User: What surface does this minibinder cover on its target, an AraC effector-binding domain-containing protein from Vagococcus?

Target: MKELTQKEKCIKGLKIRTDNQSINEIIGLWQKVPEMELSGEIFAVYSNYESDHTGKYDLLIGNSESTEENQVIINKGKYLVFELPSALPEKIGEVWQKIWSDESIYEKRLFTTDFEHYLTDGSGKIYLAIK

Starting binder: SVKEEANKELNAIKDELLAKVKKLAEEGKLTYLKFIDLAKVAYLQVVLLYQNAKKENPDSELVAFLKSPEFKERQKKAFDEIADFVKGYLKSKQ

Folding the sequences together gives this model.
Amino acid sequence: MKELTQKEKCIKGLKIRTDNQSINEIIGLWQKVPEMELSGEIFAVYSNYESDHTGKYDLLIGNSESTEENQVIINKGKYLVFELPSALPEKIGEVWQKIWSDESIYEKRLFTTDFEHYLTDGSGKIYLAIK
Amino acid sequence: SVKEEANKELNAIKDELLAKVKKLAEEGKLTYLKFIDLAKVAYLQVVLLYQNAKKENPDSELVAFLKSPEFKERQKKAFDEIADFVKGYLKSKQ
């Protein structure tokens, strides 16, 4: 993992208010993604945290070229970046498990905007907003 | 058995994912990112299987098996096999 500074970025897509215990709601959102016919990269953006990763948040899935009305602003600032050669869901999930279990990461996190970035070459990245 | 039932559920999720992938391929619409979209749903259905088992009885033999290295390995193999199929298919179309 590495640190980098991100510029503000607007992502447009479909958005729900959910939590990690409401898997049916998250499934429902991902089931709508093929219908969006997104071209290029896909972003899954976590924002508007009630507290930390154990509470409610907004989840928006889309990209910068989507025609959907909802949007989220990925905040400008410092991020921890986790790079994955393959964005297979189980590999993304393994990284999240490590993030949630690591106290030193938790202490750094701002819980402002975090996101998964799915690239067209099949690779992926996880960005965590940090202090 | 608990193992047979859990593996049957995993196989059903795998089969549905493969069917959707093959449908996109037949329609000429399959890309690796579209596969990732479908795979995300399938993966979350496996997570849901675990959460439902925990809500019913967190100390059950089923919960223990769904957390086991054996089940996690079967899950990884199922997704990797379909990913390999998709990569091979997309390479052959170029």

Model: Mainly through its second helix, it covers a largely hydrophobic stretch of the target, from Ile23 and Ile27 past Trp30 to Tyr118, Leu88 and Pro89. The structures and binding effects here are a model's predictions, presumably sensible but never measured.

User: The first trial changes binder lysine 40 to arginine, lysine 76 to glutamate and asparagine 11 to aspartate. Lys40 touches target Trp30, Pro89, Glu116 and Tyr118. Does this variant bind more tightly than the start?

Model: No, less tightly, by prediction. Arg40 keeps the polar links but loses target Pro89, while Glu76 pairs with target Lys91 but sits beside Glu90. Lost packing or charge repulsion may be responsible. The start remains the working design, which only an improvement replaces.

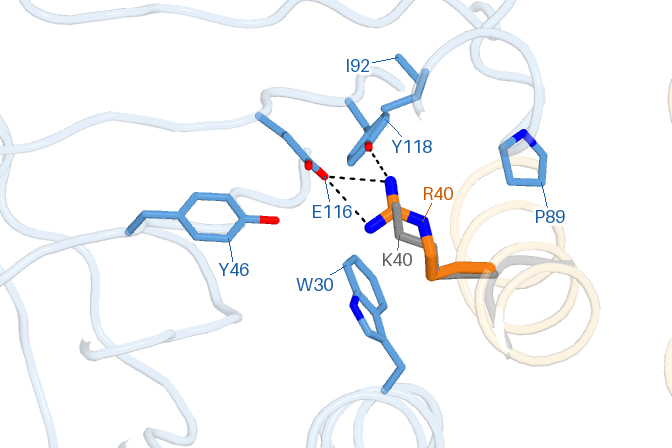
Lysine 40 to arginine, old side chain gray and new orange, with target residues including Trp30, Glu116 and Tyr118 in blue. Only one of the repeated predictions is pictured each time, with dashes for its possible hydrogen bonds; only those that persist from model to model count as bonds in the text.

User: Next come leucine 44 to phenylalanine, lysine 55 to alanine and aspartate 80 to leucine. Leu44 rests on target Ile26 and Ile27, and Asp80 lies near target Glu90. Is this a stronger or weaker binder?

Model: Weaker, the model says. Phe44 adds target Ile23 and Trp30, and Leu80 grazes target Leu88. These contacts do not explain the decline.

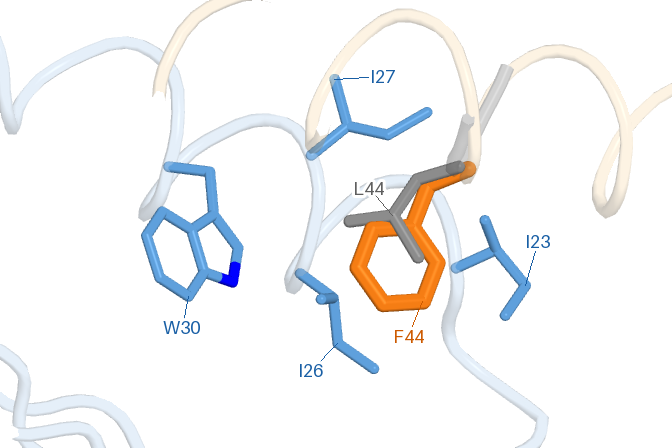
Leucine 44 to phenylalanine, beside target Ile23, Ile26, Ile27 and Trp30.

User: Does binding survive leucine 44 to lysine, lysine 55 to arginine and lysine 76 to leucine intact? Leu44 meets those target isoleucines, and Lys76 brushes target Glu90.

Model: No, it is predicted to weaken greatly, and the binder cannot be placed reliably. A charge facing hydrophobic side chains is a plausible cause, though not isolated.

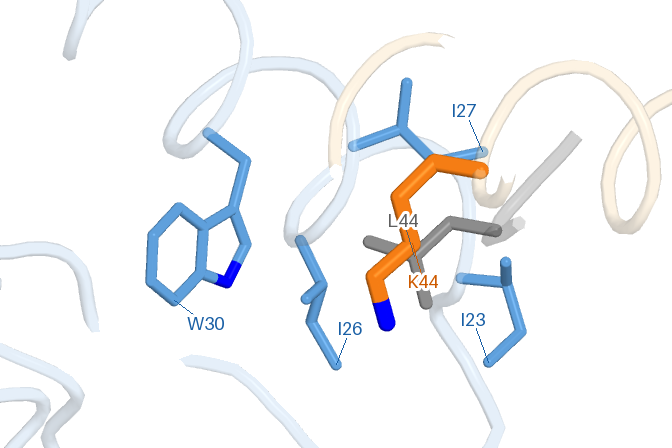
Leucine 44 to lysine, with target Ile23, Ile26, Ile27 and Trp30.

User: Take tyrosine 32 to valine, valine 41 to leucine and leucine 44 to methionine. Tyr32 touches target Gly122, and Val41 target Trp30 and Gln31. Does this variant bind more tightly?

Model: No, far less tightly, and in a different predicted pose. Val32 now meets target Ile23, Leu41 target Pro89, and Met44 target Trp30, Ile42 and Tyr118. The original fit seems disrupted, with no single mutation clearly responsible.

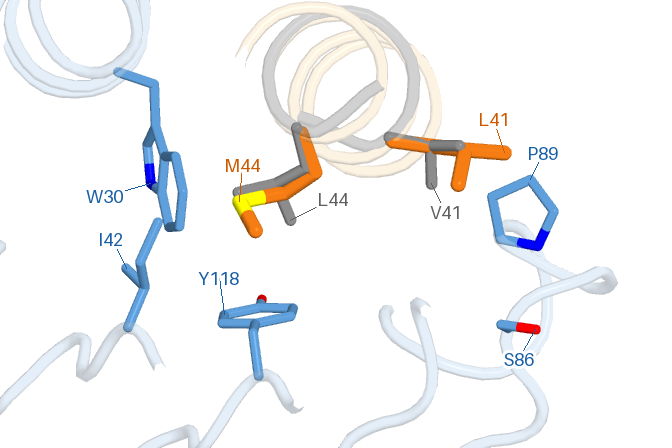
Leucine 44 to methionine and valine 41 to leucine near target Trp30, Pro89 and Tyr118, with the old binder overlaid on the new pose.

User: What about lysine 34 to glutamate, aspartate 37 to leucine and leucine 48 to glutamine? Asp37 touches target Val33 and Pro34, and Leu48 target Ile23, Asn24 and Ile27. Stronger or weaker?

Model: Much stronger in the prediction, so all three enter the working design. Leu37 nestles against target Trp30, Val33 and Ile42, Gln48 keeps both target isoleucines, and binder position 34 still makes no steady contact. Replacing a charge with a hydrocarbon on that greasy patch probably helps, although the mutations cannot be credited separately.

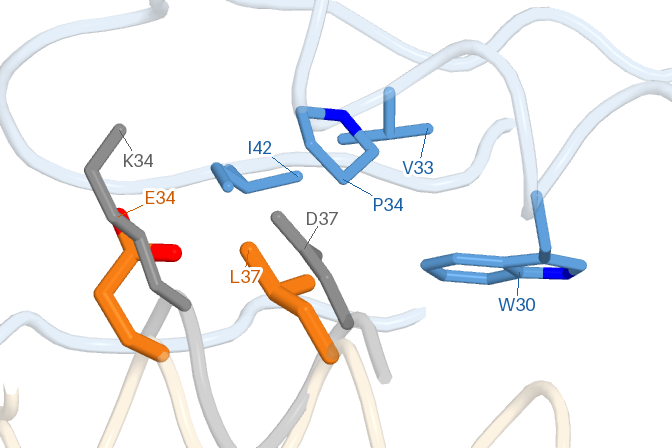
Aspartate 37 to leucine and lysine 34 to glutamate, with target Trp30, Val33, Pro34 and Ile42.

User: Does binding survive isoleucine 36 to valine, lysine 40 to arginine and valine 41 to lysine intact? Ile36 lies against target Ala87, Leu88 and Tyr118, and the other two touch target Trp30.

Model: No, predicted binding falls sharply, leaving no trustworthy pose to inspect. Trimming a hydrophobic side chain while adding charge near the target's tryptophan may undermine the central packing.

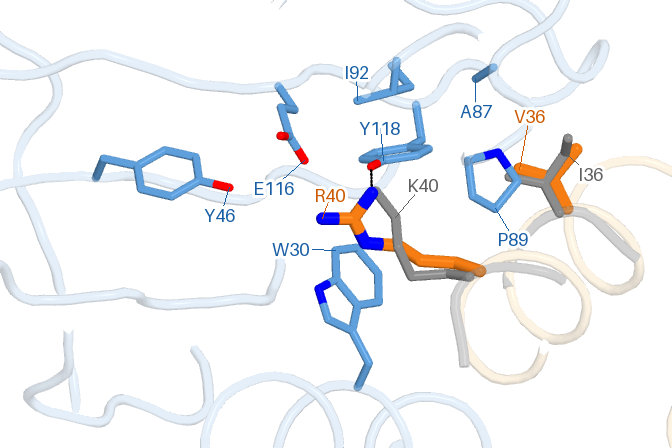
Lysine 40 to arginine and isoleucine 36 to valine, with target Trp30, Ala87, Pro89 and Tyr118.

User: Now tyrosine 43 to asparagine, glutamine 48 to valine and glutamine 75 to glutamate. Tyr43 covers target Pro89 and Glu90, and Gln48 target Ile23 and Ile27. Does this bind more tightly than the working design?

Model: No, less tightly, as modelled. Asn43 retains only target Pro89 and Val48 only target Ile23, while binder Lys40 loses its hydrogen bond to target Tyr118. The shorter side chains probably cover too little surface.

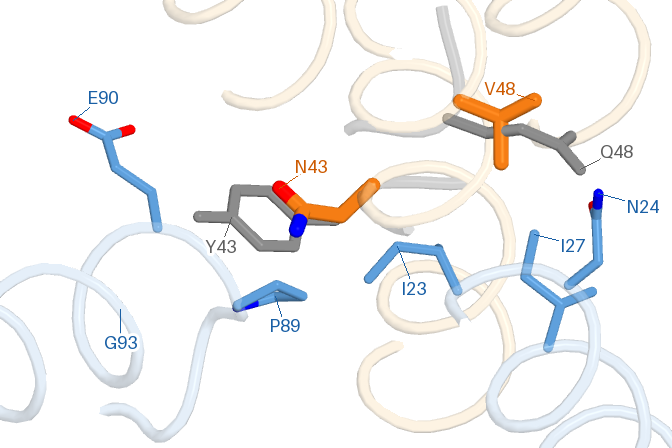
Glutamine 48 to valine and tyrosine 43 to asparagine, with target Ile23, Ile27, Pro89 and Glu90.

User: Is the binder stronger or weaker with tyrosine 43 to valine, lysine 76 to leucine and alanine 83 to serine? Tyr43 and Lys76 both touch target Glu90, and Ala83 meets target Leu88.

Model: Far weaker, by prediction. Val43 reaches only target Pro89, while target Leu88 is scarcely touched by Ser83 and loses binder Ile36. Thinner packing around these target residues is a likely reason.

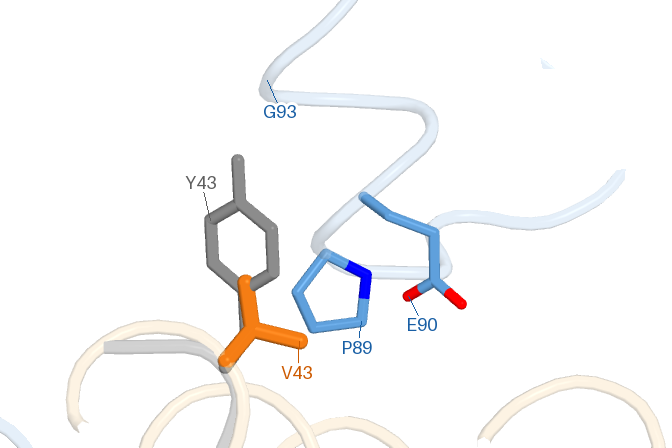
Tyrosine 43 to valine, with target Pro89, Glu90 and Gly93.

User: Does binding survive isoleucine 36 to phenylalanine, glutamine 45 to methionine and glutamine 48 to isoleucine intact? Ile36 touches target Ala87, Leu88 and Tyr118, and both glutamines reach target Ile27, Gln45 only faintly.

Model: No, it is expected to weaken greatly. Phe36 trades target Tyr118 for Gly122, Ile48 loses target Ile27, and binder Leu44 leaves target Trp30. The helix may sit less snugly with this combination.

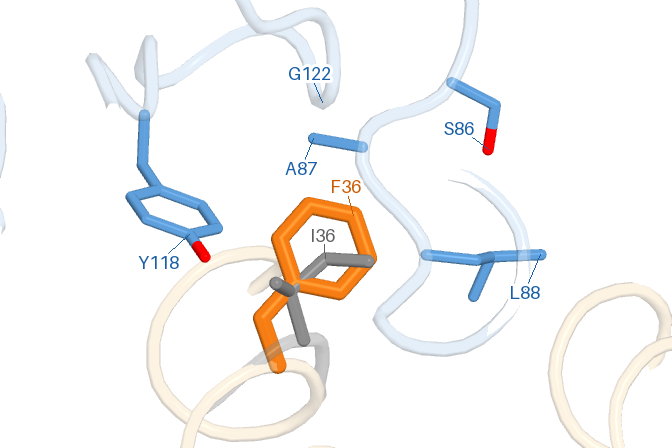
Isoleucine 36 to phenylalanine, with target Ala87, Leu88, Tyr118 and Gly122.

User: Consider leucine 37 to tyrosine, leucine 44 to isoleucine and glutamine 51 to phenylalanine. Both leucines touch target Trp30, and Gln51 hydrogen-bonds to the backbone of target Asn20. Is binding tighter?

Model: No, it is predicted to be far looser, with no dependable placement. Phenylalanine cannot form that hydrogen bond, and reshaping both leucines may spoil their fit.

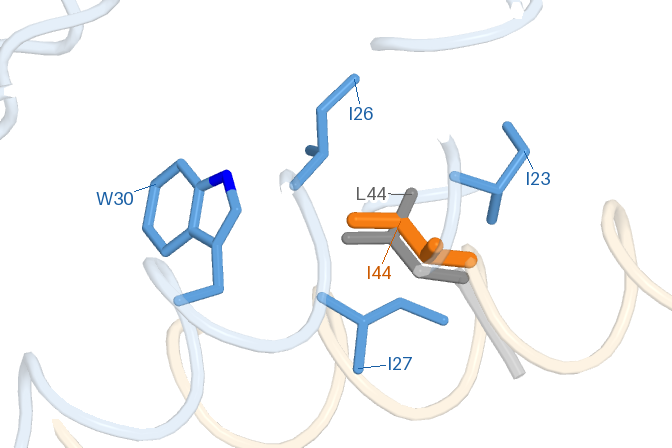
Leucine 44 to isoleucine, with target Ile23, Ile26, Ile27 and Trp30.

User: And leucine 37 to aspartate, lysine 40 to leucine and glutamine 45 to tyrosine? Leu37 sits on target Trp30, Val33 and Ile42, and Lys40 hydrogen-bonds to target Tyr118. Stronger or weaker?

Model: Much weaker, the model predicts. Asp37 touches only target Pro34, Leu40 keeps target Trp30 and Pro89 without the hydrogen bond, and Tyr45 meets target Ile27. This fits a preference for leucine at binder position 37, though the other mutations may contribute.

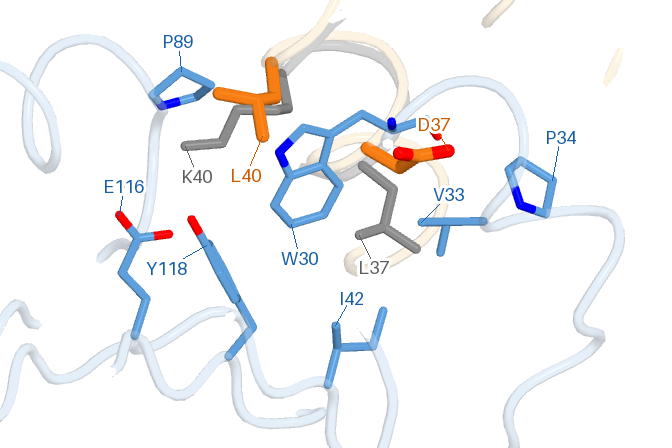
Lysine 40 to leucine and leucine 37 to aspartate, with target Trp30, Pro34, Pro89 and Tyr118.

User: Does binding survive glutamine 48 to arginine and alanine 83 to isoleucine intact? Gln48 lies on target Ile23 and Ile27, and Ala83 on target Leu88.

Model: No, computed binding drops steeply and the binder sits differently. Arg48 skims target Leu119 and Gly122, while Ile83 meets target Ile27. Perhaps the original arrangement cannot accommodate the added bulk or charge.

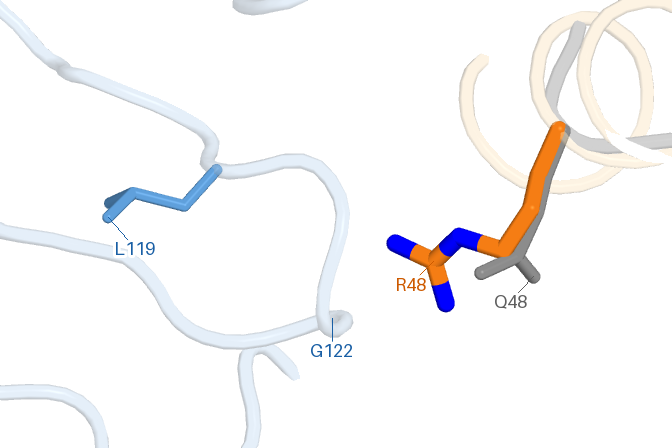
Glutamine 48 to arginine near target Leu119 and Gly122, with the old binder overlaid on the new pose.

User: Next are leucine 37 to arginine, tyrosine 43 to phenylalanine and glutamine 51 to leucine. The old residues' target partners include Trp30, Pro89 and Asn20, respectively. Does this variant bind more tightly?

Model: No, far less tightly in the prediction. Phe43 preserves the tyrosine's contacts, but Arg37 loses target Trp30, and Leu51 keeps only target Ile23, giving up the backbone hydrogen bond. Those two mutations seem the likelier causes.

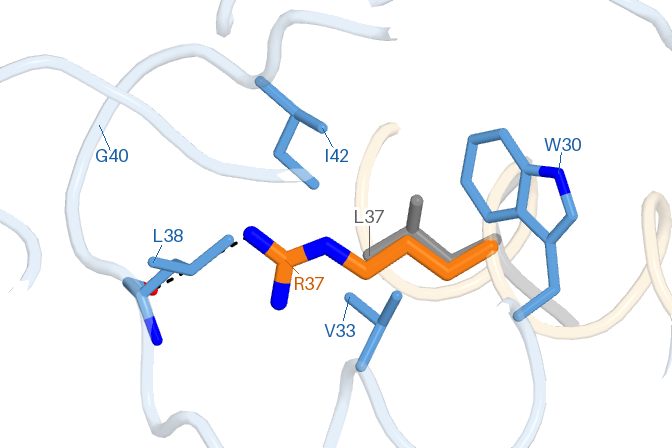
Leucine 37 to arginine, with target Trp30, Val33 and Ile42.

User: Do isoleucine 36 to tryptophan and lysine 40 to histidine make a stronger or weaker binder? Both old residues touch target Tyr118.

Model: Weaker, as computed. Trp36 adds target Pro89 and Gly122, and His40 keeps the hydrogen bond to target Tyr118. Binder Tyr32 loses its hydrogen bond to target Ser86, but the contacts offer no clear explanation.

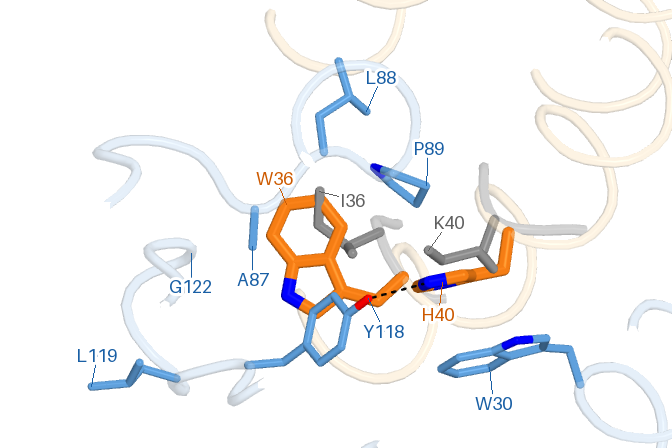
Isoleucine 36 to tryptophan and lysine 40 to histidine, with target Trp30, Leu88, Pro89 and Tyr118.

User: From those same contacts, does binding survive isoleucine 36 to tryptophan and lysine 40 to isoleucine intact?

Model: Yes, intact, with predicted binding about on par, so the working design stays. Trp36 makes the same contacts as in the previous trial, and Ile40 rests on target Trp30, Pro89 and Tyr118. Alongside Trp36, isoleucine thus fares better than histidine, suggesting that hydrophobic packing can stand in for the hydrogen bond.

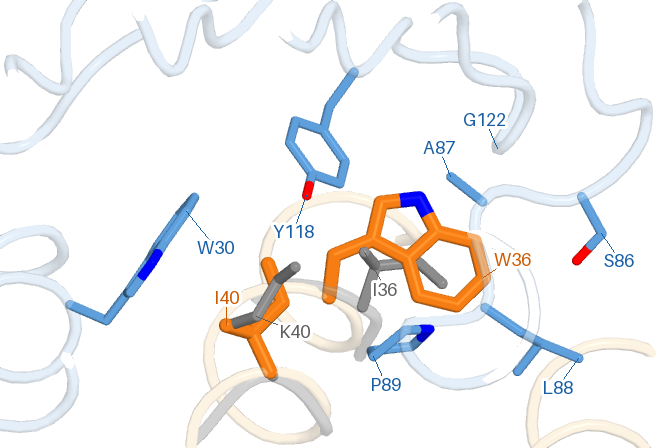
Isoleucine 36 to tryptophan and lysine 40 to isoleucine, with target Trp30, Leu88, Pro89 and Tyr118.

User: Take leucine 33 to lysine and alanine 78 to valine. Leu33 touches target Thr120, and Ala78 has no steady target contact. Does this variant bind more tightly?

Model: Yes, more tightly, by prediction, and both mutations join the working design. Lys33 hydrogen-bonds to the backbone of target Leu38 and Gly40 and leans on Ile42. Its amine suits backbone carbonyls, which may explain the gain, though Val78, still without steady contact, could help indirectly.

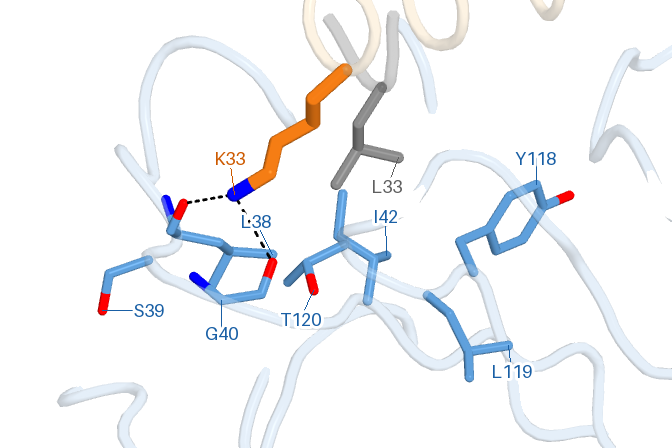
Leucine 33 to lysine, with target Leu38, Gly40, Ile42 and Thr120.

User: Which design is best overall, and what does this target want?

Model: The best is this working design: SVKEEANKELNAIKDELLAKVKKLAEEGKLTYKEFILLAKVAYLQVVQLYQNAKKENPDSELVAFLKSPEFKERQKKVFDEIADFVKGYLKSKQ

It carries leucine 33 to lysine, lysine 34 to glutamate, aspartate 37 to leucine, leucine 48 to glutamine and alanine 78 to valine. It is predicted to bind far better than the start, with a confidently modelled interface.

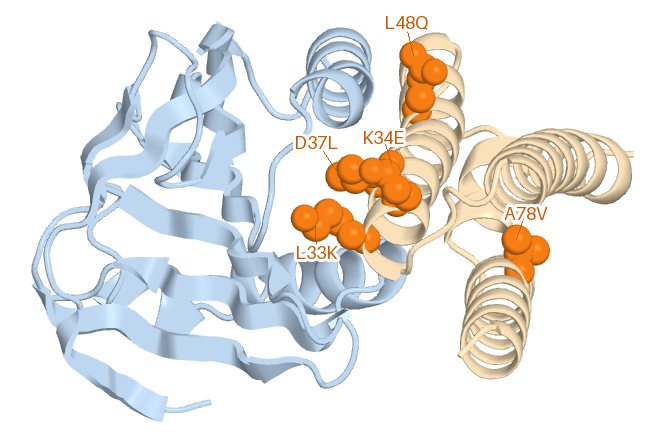
The final complex, target pale blue and binder pale orange, with side chains that differ from the start as orange spheres.

The predictions favor a helix with a well-fitted hydrophobic face: binder Leu37, Val41 and Leu44 around target Trp30, Ile36 against target Leu88 and Tyr118, and a ring such as Tyr43 over target Pro89 and Glu90. Small Ala83, on the binder's fourth helix, also meets target Leu88.

At the edges, they favor polar side chains that reach the target's backbone, as binder Lys33 and Gln51 do, with Gln48 lying on target Ile23. Binder Lys40 combines packing with polar links to target Glu116 and Tyr118, although isoleucine paired with Trp36 does about as well.

They disfavor charges at binder positions 37, 41 and 44, replacing Leu44, and shortening Tyr43, and they do not reliably reward extra contacts from larger rings. Because every trial combines mutations, these preferences for individual positions remain inferences.